Mutating an antibody Fv against a YCII-related domain

The target was a bacterial YCII-related domain-containing protein, and the binder was an antibody Fv made of a heavy chain (HC) and a light chain (LC). All structures and binding outcomes described here were computed predictions, not measurements.

Target sequence: MAKTLFAVLNTRGPNWDDSKPMEEQVDWRAHADFMNGLAAEGFVLLGGPFKGTRDVLLVVRAEDRQEVEARLSPDCWVVKGLLRNLRIEPWELRLGSLDP

Starting design: VH: QVQLQQSGAELVRAGSSVKMSCKASGYPFLLFPMNWVKQRPGQGLEWIGYIIPYYGDTSYNEKFKGKTTLTVDRSSSTAYMQLRSLTSEDAAVYFCARDPPYSTYFRGENGDSWGQGTTLTVSS VL: DIQMTQTTSSLSASLGDRVTISCRASQDIYDFLNWYQQKPDGTVKLLIYYADDLASGVPSRFSGSGSGTDYSLTISNLEHEDIATYFCQQVRKGKRTFGGGTKLEIK

Structure prediction before any mutation:
Amino acid sequence: MAKTLFAVLNTRGPNWDDSKPMEEQVDWRAHADFMNGLAAEGFVLLGGPFKGTRDVLLVVRAEDRQEVEARLSPDCWVVKGLLRNLRIEPWELRLGSLDP
Amino acid sequence: QVQLQQSGAELVRAGSSVKMSCKASGYPFLLFPMNWVKQRPGQGLEWIGYIIPYYGDTSYNEKFKGKTTLTVDRSSSTAYMQLRSLTSEDAAVYFCARDPPYSTYFRGENGDSWGQGTTLTVSS
Amino acid sequence: DIQMTQTTSSLSASLGDRVTISCRASQDIYDFLNWYQQKPDGTVKLLIYYADDLASGVPSRFSGSGSGTDYSLTISNLEHEDIATYFCQQVRKGKRTFGGGTKLEIK
């Protein structure tokens, strides 16, 4: 049994307020605390927006796609429609390192 | 499979209140907004509001603020809508409807995402 | 508030036809547009979400298109079971708004 890497592509959902920056969206702190918790556990390894777009990339470590879905789906921003998931893909690291 | 089962028809006196229910099964009830929709005879669909069961947060159509209260019972996966101060204008069919799956996190669901409707008749 | 307009309130067509039902938003809704079908018996189901994503179990002869403020539902190869009223709905900013509906009848 081995954990592997997944790339997760998210974008803005229907309830995103385009007149406000990320930190002013509904429940920003709750979302940030959720994601920081997943990062502290070593589940979320990398995360950030594509500059100038509506899209966000996460790189996560999990046993399978079902674990990725289960860990990310309770995010208040997902449930409240500020984010929507577009893709979850197994990701093979061929170059570089995720060790600090 | 997704299934939304609404409570039966109601006949209620003008000026009073009514509370109707929508029992959900076949999907993660806590993680999808539950909408309520009004339809008067021969009329179109009118959105009343939604509630997010996990957080209890609501959003209402301004027209229905003060008229309606949306609640949930998380343990029974049941959503409720209360209408108060009933008038003849409230006589309608009321639907509950789960939001579409905007995220790929929840895939492969089957069944009805709308309840069958609850008919409300208001007597004077 | 975002308003949704379906200018055609009723439409007649023949079996096998291709029909297009239009919906216009009062401002950009960024493709957050759903289409619903209400059968004569009153039952409602989702056909299309996010402008062009086909809901589970919906026949491929239904399709959605459009962007910005202008959206369309197309029904190819019209069948008798398609007799219904069709509603668009916007879902932006924690609000929902239905269009007035378009009733489809078969000649």

Residues are numbered sequentially along each chain, not by an antibody scheme. Binder residues carry HC or LC, and those without a prefix belong to the target.

The starting design sat across a loop, a helical stretch and neighboring strands of the target. LC Phe32 and LC residues 91 to 94 gathered around the loop containing Pro14 and Asn15, where LC Arg92 formed a salt bridge with Asp18. On the helical side, HC Leu31, HC Ile52 and HC Tyr55 covered Val79 and Lys80, and HC Asp57 paired with that lysine. The third HC loop spanned these regions: HC Tyr102 touched Pro14, HC Thr104 hydrogen-bonded to Asn85, and HC Tyr105 lay between helix and strand. Each mutant was compared with the reference, meaning the best design up to that point.

1. LC Gly94Gln was predicted to weaken binding. The glycine backbone had hydrogen-bonded to Asn15, whereas the mutant could not be placed reliably on the target. Glycine allows backbone shapes that other residues find costly, which may have mattered in this loop. The starting design remained the reference.

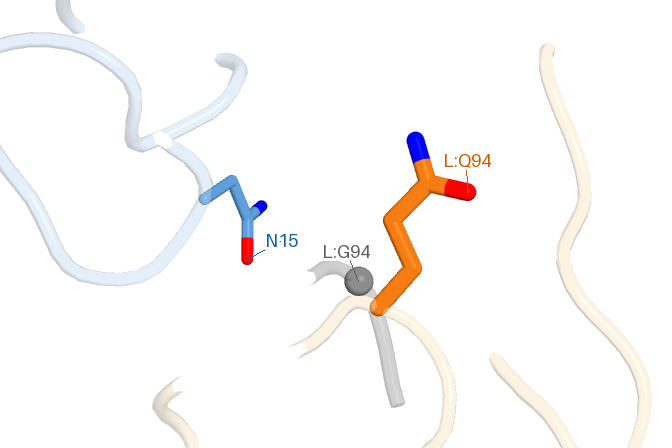
LC Gly94Gln near Asn15, overlaid on the earlier pose, with the old residue in gray, the new one in orange and target residues in blue. Throughout, dashed lines are the polar contacts of just the one model drawn; the description keeps to bonds found in a majority of the models.

2. HC Thr104Trp also weakened predicted binding and was dropped. Threonine had held Asn85 through a backbone-to-backbone hydrogen bond and a second polar link. No dependable pose emerged with tryptophan, so it is only an inference that the large ring fitted poorly against the strand.

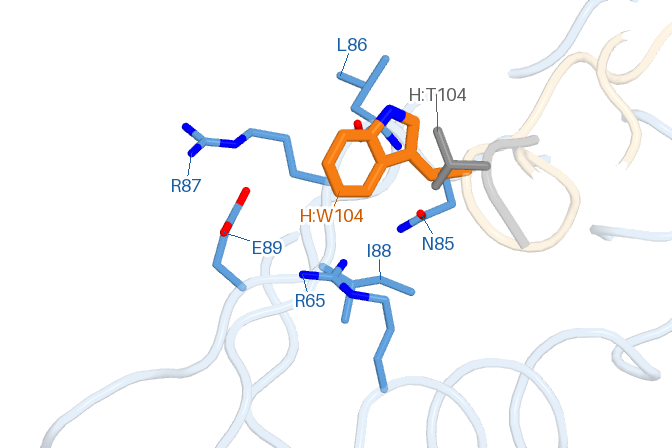
HC Thr104Trp beside Arg65 and the stretch from Asn85 to Glu89.

3. HC Tyr105Thr left predicted binding about the same. Tyrosine had hydrogen-bonded to Asn10 and touched Glu69, Leu72, Ser73, Val78, Asn85 and Ile88, while threonine reached only Glu69. New contacts from HC Tyr102 to Gly81 and from HC Ser103 to Asn85 may have compensated, although two other hydrogen bonds were lost. An extensively packed residue thus proved replaceable, but the reference kept its tyrosine.

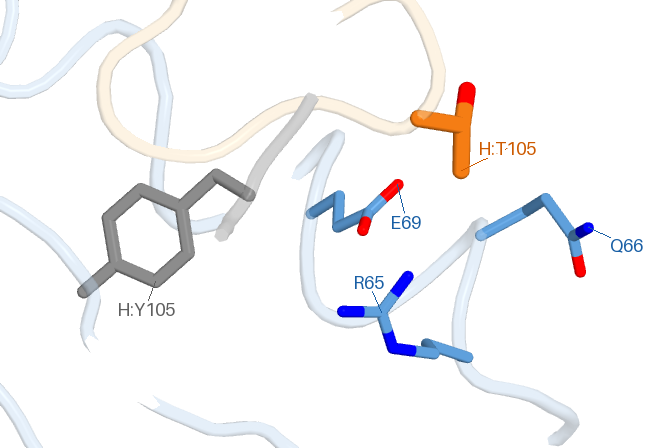
HC Tyr105Thr near Arg65, Gln66 and Glu69, with the old binder overlaid on the new pose.

4. HC Ser103Asn was predicted to strengthen binding, and this mutant became the reference. Serine had only grazed Val78 and Asn85, whereas the longer asparagine rested against Val78. Elsewhere, the LC Lys93 backbone gained a hydrogen bond to Asn15, while HC Thr104 and LC Arg92 each lost one to the target backbone. Asparagine may have filled the space better while remaining polar and uncharged.

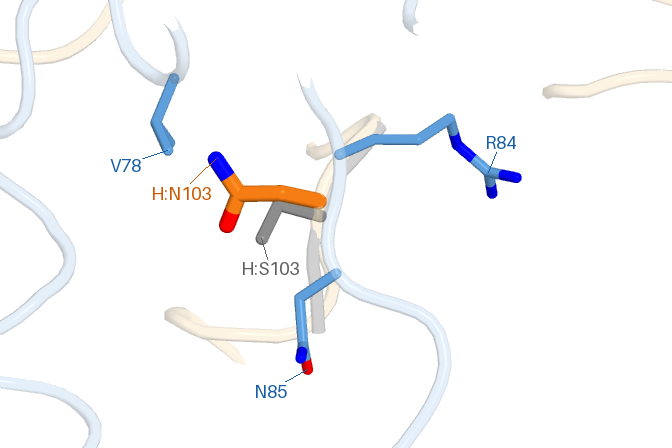
HC Ser103Asn among Val78, Arg84 and Asn85.

5. Together, HC Ile52Val, HC Tyr54Lys and LC Lys93Gly strengthened predicted binding, and all three were carried forward. The shorter valine loosened the contact with Lys80, while HC Lys54 leaned on Val79, where tyrosine had made no lasting contact. LC Gly93 kept the backbone hydrogen bond to Pro14 but not the one to Asn15, which now met HC Tyr50 through packing and a hydrogen bond. The gain could not be assigned to any single mutation.

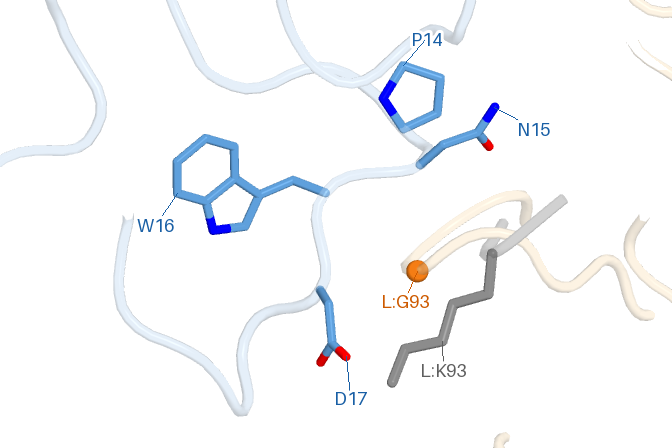
LC Lys93Gly beside Pro14, Asn15, Trp16 and Asp17.

6. The combination of HC Tyr105Gly, LC Arg92Gly and LC Gly94Asp was predicted to weaken binding greatly. It removed the ring between helix and strand, deleted the salt bridge to Asp18, and placed an acid where glycine had bonded to the Pro14 backbone. Any of these could have contributed, and the mutant had no trustworthy pose to help separate them. None was kept.

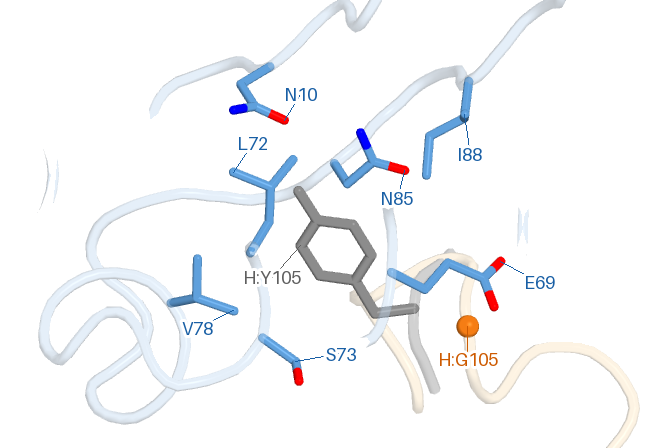
HC Tyr105Gly with Asn10, Glu69, Leu72, Ser73, Val78, Asn85 and Ile88.

7. LC Gly94Gln, now made in the current reference, again weakened predicted binding and was discarded. Glutamine touched Asn15 and hydrogen-bonded to its backbone, but the glycine's backbone bond to Pro14 disappeared, as did a bond from HC Thr104 to the Asn85 backbone. The new side-chain contacts apparently did not make up for the main-chain fit that glycine allowed.

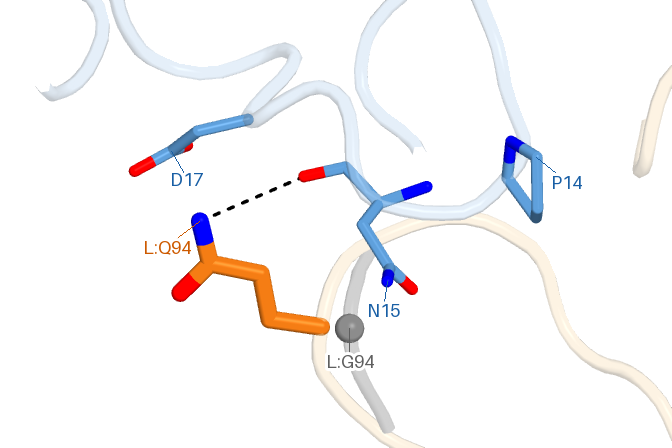
LC Gly94Gln next to Pro14, Asn15 and Asp17.

8. With HC Tyr105Val, binding was predicted to weaken, so the reference stood. Valine retained only Glu69 from the tyrosine's broad set of partners. Threonine, of similar size, had done the same without penalty, so lost packing alone was not a sufficient explanation. Its hydroxyl may have suited this partly polar site better than a methyl group, though the two were tested in different references.

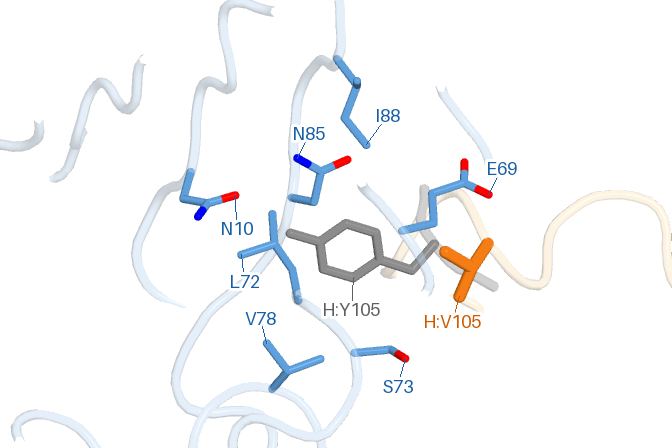
HC Tyr105Val facing Glu69, Leu72, Ser73, Val78, Asn85 and Ile88.

9. LC Phe32Tyr was predicted to strengthen binding and entered the reference. The ring stayed against Gly13 and Pro14 and also met Arg84, while the residue gained a hydrogen bond to the Arg12 backbone. HC Tyr102 picked up contact with Arg84 too, although HC Thr104 lost a bond to the Asn85 backbone. The added hydroxyl probably supplied a polar anchor without disturbing the existing packing.

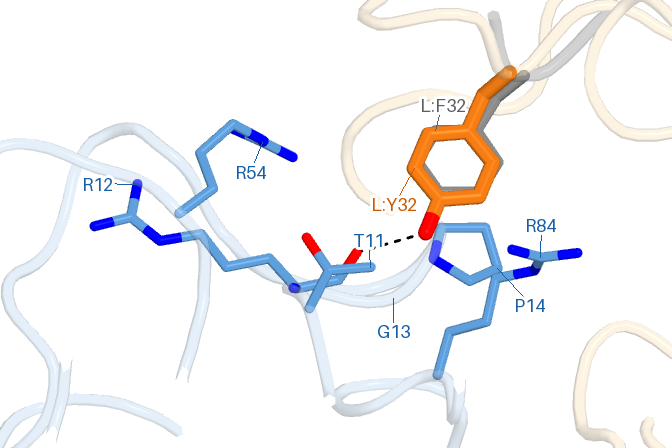
LC Phe32Tyr with Arg12, Gly13, Pro14 and Arg84.

10. HC Tyr55Glu sharply weakened predicted binding and was rejected. Tyrosine had covered Cys76, Val79 and Lys80, but glutamate touched only Lys80, and HC Leu31 lost its hold on Val79. An acid might seem a natural partner for lysine, yet no new salt bridge appeared, and HC Asp57 already filled that role. This patch seemed to need the ring's broad nonpolar face.

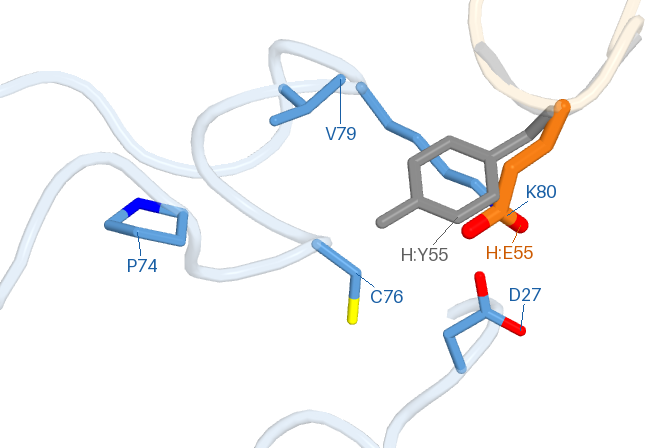
HC Tyr55Glu near Cys76, Val79 and Lys80.

11. LC Tyr50Ala strengthened binding in the prediction, giving a new reference. Tyrosine had lain against Arg84, which alanine scarcely reached, while HC Thr104 regained its backbone-to-backbone hydrogen bond with Asn85. Removing the ring may have let the third HC loop settle against the strand, so that giving up one contact improved the fit nearby.

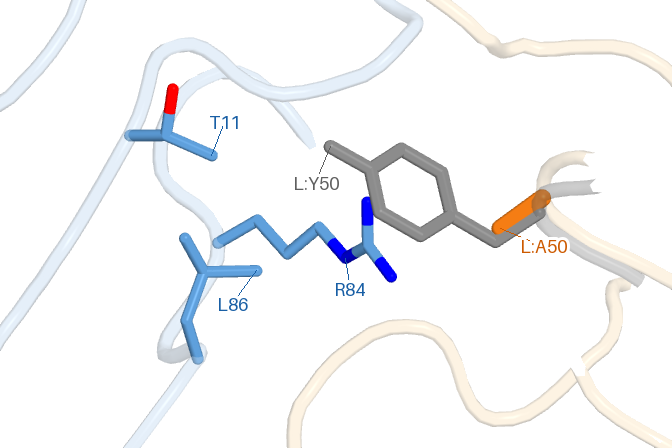
LC Tyr50Ala beside Thr11, Arg84 and Leu86.

12. HC Tyr105Gln made little difference to predicted binding and was not adopted. Glutamine kept only the packing against Glu69 but hydrogen-bonded to Ser73 and Asn85. HC Thr104 packed more widely along the strand, although it and HC Asn103 each lost a hydrogen bond. Polar contacts seemed able to stand in for the ring, consistent with threonine being tolerated where valine was not.

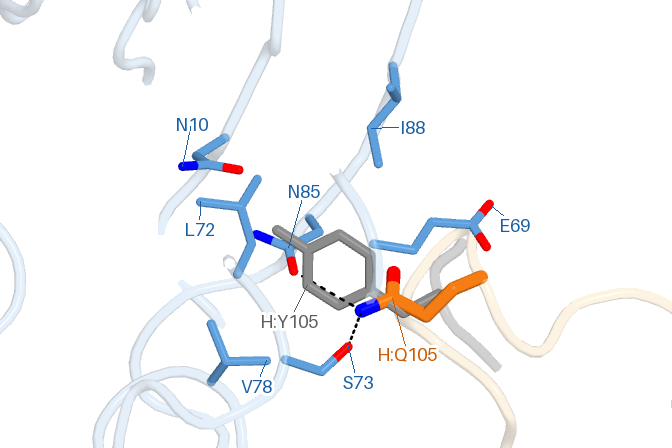
HC Tyr105Gln among Glu69, Leu72, Ser73, Val78 and Asn85.

13. HC Asn103Phe was predicted to weaken binding severely and was set aside. In this reference, asparagine hydrogen-bonded to the backbones of Leu83 and Asn85 and lay against Arg84 and Asn85. Phenylalanine, whose side chain cannot make those bonds, contacted Leu72, Val78 and Asn85. Its neighbors shifted as well, with HC Tyr102 taking over the backbone pairing with Asn85 from HC Thr104. Extra hydrophobic contact appeared a poor exchange for the original polar network.

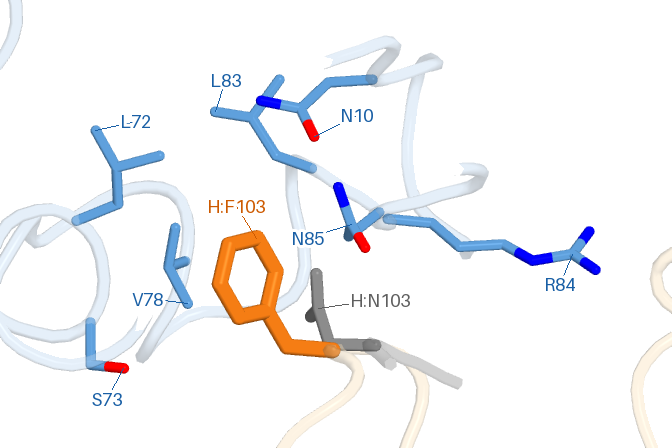
HC Asn103Phe with Leu72, Val78, Leu83, Arg84 and Asn85.

14. A mutant carrying LC Tyr30Gly, LC Tyr32Phe and LC Arg96Tyr was predicted to weaken binding by a wide margin. In that order, the mutations removed packing against Arg54, both the Arg12 hydrogen bond and the Arg84 contact, and a hydrogen bond to Asn15. HC Val52 and HC Lys54 also came away from Val79. Reversing the earlier gain at LC position 32 probably contributed, but the share of each mutation was unknown, and the reference was unchanged.

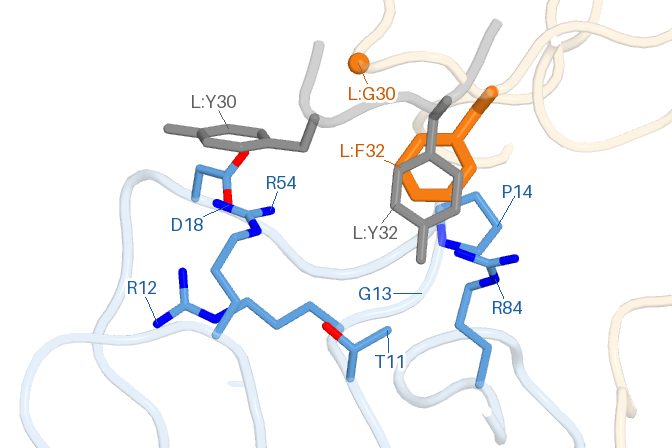
LC Tyr32Phe and LC Tyr30Gly near Arg12, Gly13, Pro14, Arg54 and Arg84.

15. HC Tyr102Arg greatly weakened predicted binding and was not retained. Tyrosine had rested against Pro14 and Arg84, with its backbone hydrogen-bonded to the latter. A positive charge beside Arg84 could have been repelled, but the mutant gave no reliable pose in which to check this.

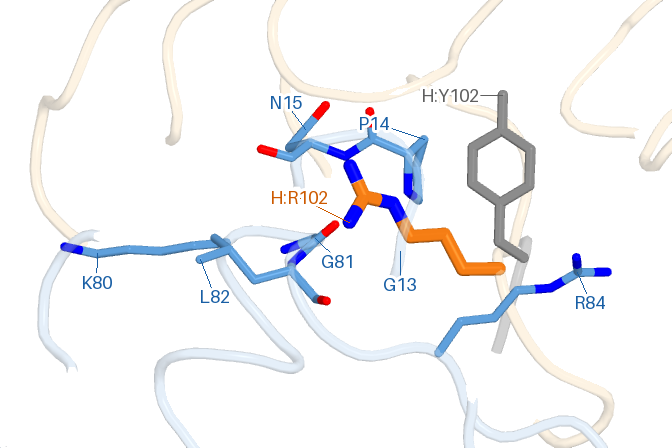
HC Tyr102Arg overlaid on the earlier pose, near Pro14, Asn15, Gly81 and Arg84.

16. For LC Tyr32Trp, binding was predicted to weaken substantially, and tyrosine stayed. Tryptophan still touched Gly13, Pro14 and Arg84, but the hydrogen bond to the Arg12 backbone was gone, and HC Val52 lost contact with Val79. Since phenylalanine had also fared worse than tyrosine, the site seemed to reward a well-placed hydroxyl more than aromatic area.

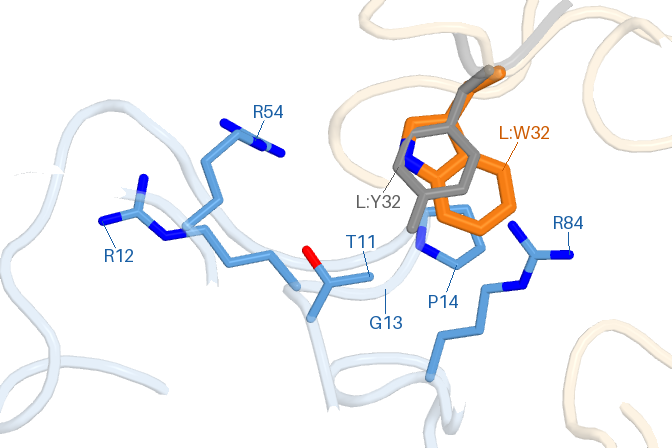
LC Tyr32Trp against Arg12, Gly13, Pro14 and Arg84.

17. HC Asn103Glu was predicted to weaken binding drastically, leaving the reference as it was. Glutamate touched Val78 and Arg84 but made neither of the asparagine's bonds to the target backbone. HC Thr104 lost its backbone pairing with Asn85, and HC Val52 left Val79 and Lys80. A carboxylate cannot donate hydrogen bonds as an amide does, which may have outweighed any attraction to Arg84.

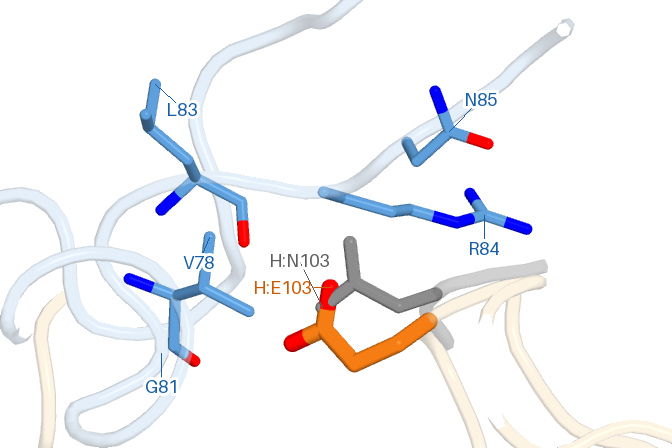
HC Asn103Glu beside Val78, Leu83, Arg84 and Asn85.

18. HC Tyr102Glu also weakened predicted binding greatly and was dropped. With the ring removed from Pro14 and Arg84, the mutant could not be positioned with confidence. Because both charges had now fared badly here, loss of the tyrosine's packing was a likelier common cause than repulsion alone.

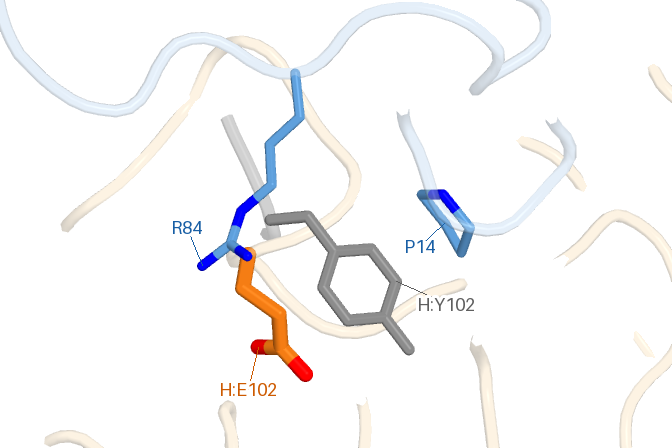
HC Tyr102Glu overlaid on the earlier pose, with Pro14 and Arg84.

The best design overall was mutant 11, which carried HC Ile52Val, HC Tyr54Lys, HC Ser103Asn, LC Phe32Tyr, LC Tyr50Ala and LC Lys93Gly. It was predicted to bind far more strongly than the starting design, and its interface was modelled with confidence.

Final design: VH: QVQLQQSGAELVRAGSSVKMSCKASGYPFLLFPMNWVKQRPGQGLEWIGYIVPKYGDTSYNEKFKGKTTLTVDRSSSTAYMQLRSLTSEDAAVYFCARDPPYNTYFRGENGDSWGQGTTLTVSS VL: DIQMTQTTSSLSASLGDRVTISCRASQDIYDYLNWYQQKPDGTVKLLIYAADDLASGVPSRFSGSGSGTDYSLTISNLEHEDIATYFCQQVRGGKRTFGGGTKLEIK

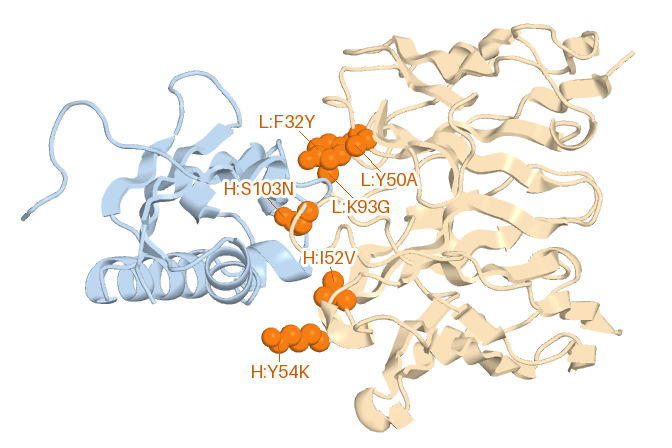
The whole final complex, with the target in pale blue, the binder in pale orange and the side chains that differ from the start as orange spheres.

Along the target strand from Leu83 to Asn85, the predictions favored compact, neutral, polar residues: asparagine at HC 103 over serine, phenylalanine or glutamate, and threonine at HC 104 over tryptophan. Around Pro14 and Arg84 they favored two tyrosines, one at HC 102, where neither charge was tolerated, and one at LC 32, where the hydroxyl could reach the Arg12 backbone. Nearby, at LC 50, a small alanine did better than another ring.

On the helical side, the predictions favored an aromatic residue over an acid at HC 55, covering Cys76, Val79 and Lys80. HC 105 was more permissive, accepting tyrosine, threonine or glutamine but faring worse with nonpolar valine. Against the Pro14 loop, LC 94 was best left as glycine. The salt bridges from HC Asp57 to Lys80 and from LC Arg92 to Asp18 persisted, though neither was tested alone. The changes to avoid were charges in place of the rings at HC 55 and HC 102, and larger side chains that displaced hydrogen bonds to the target backbone.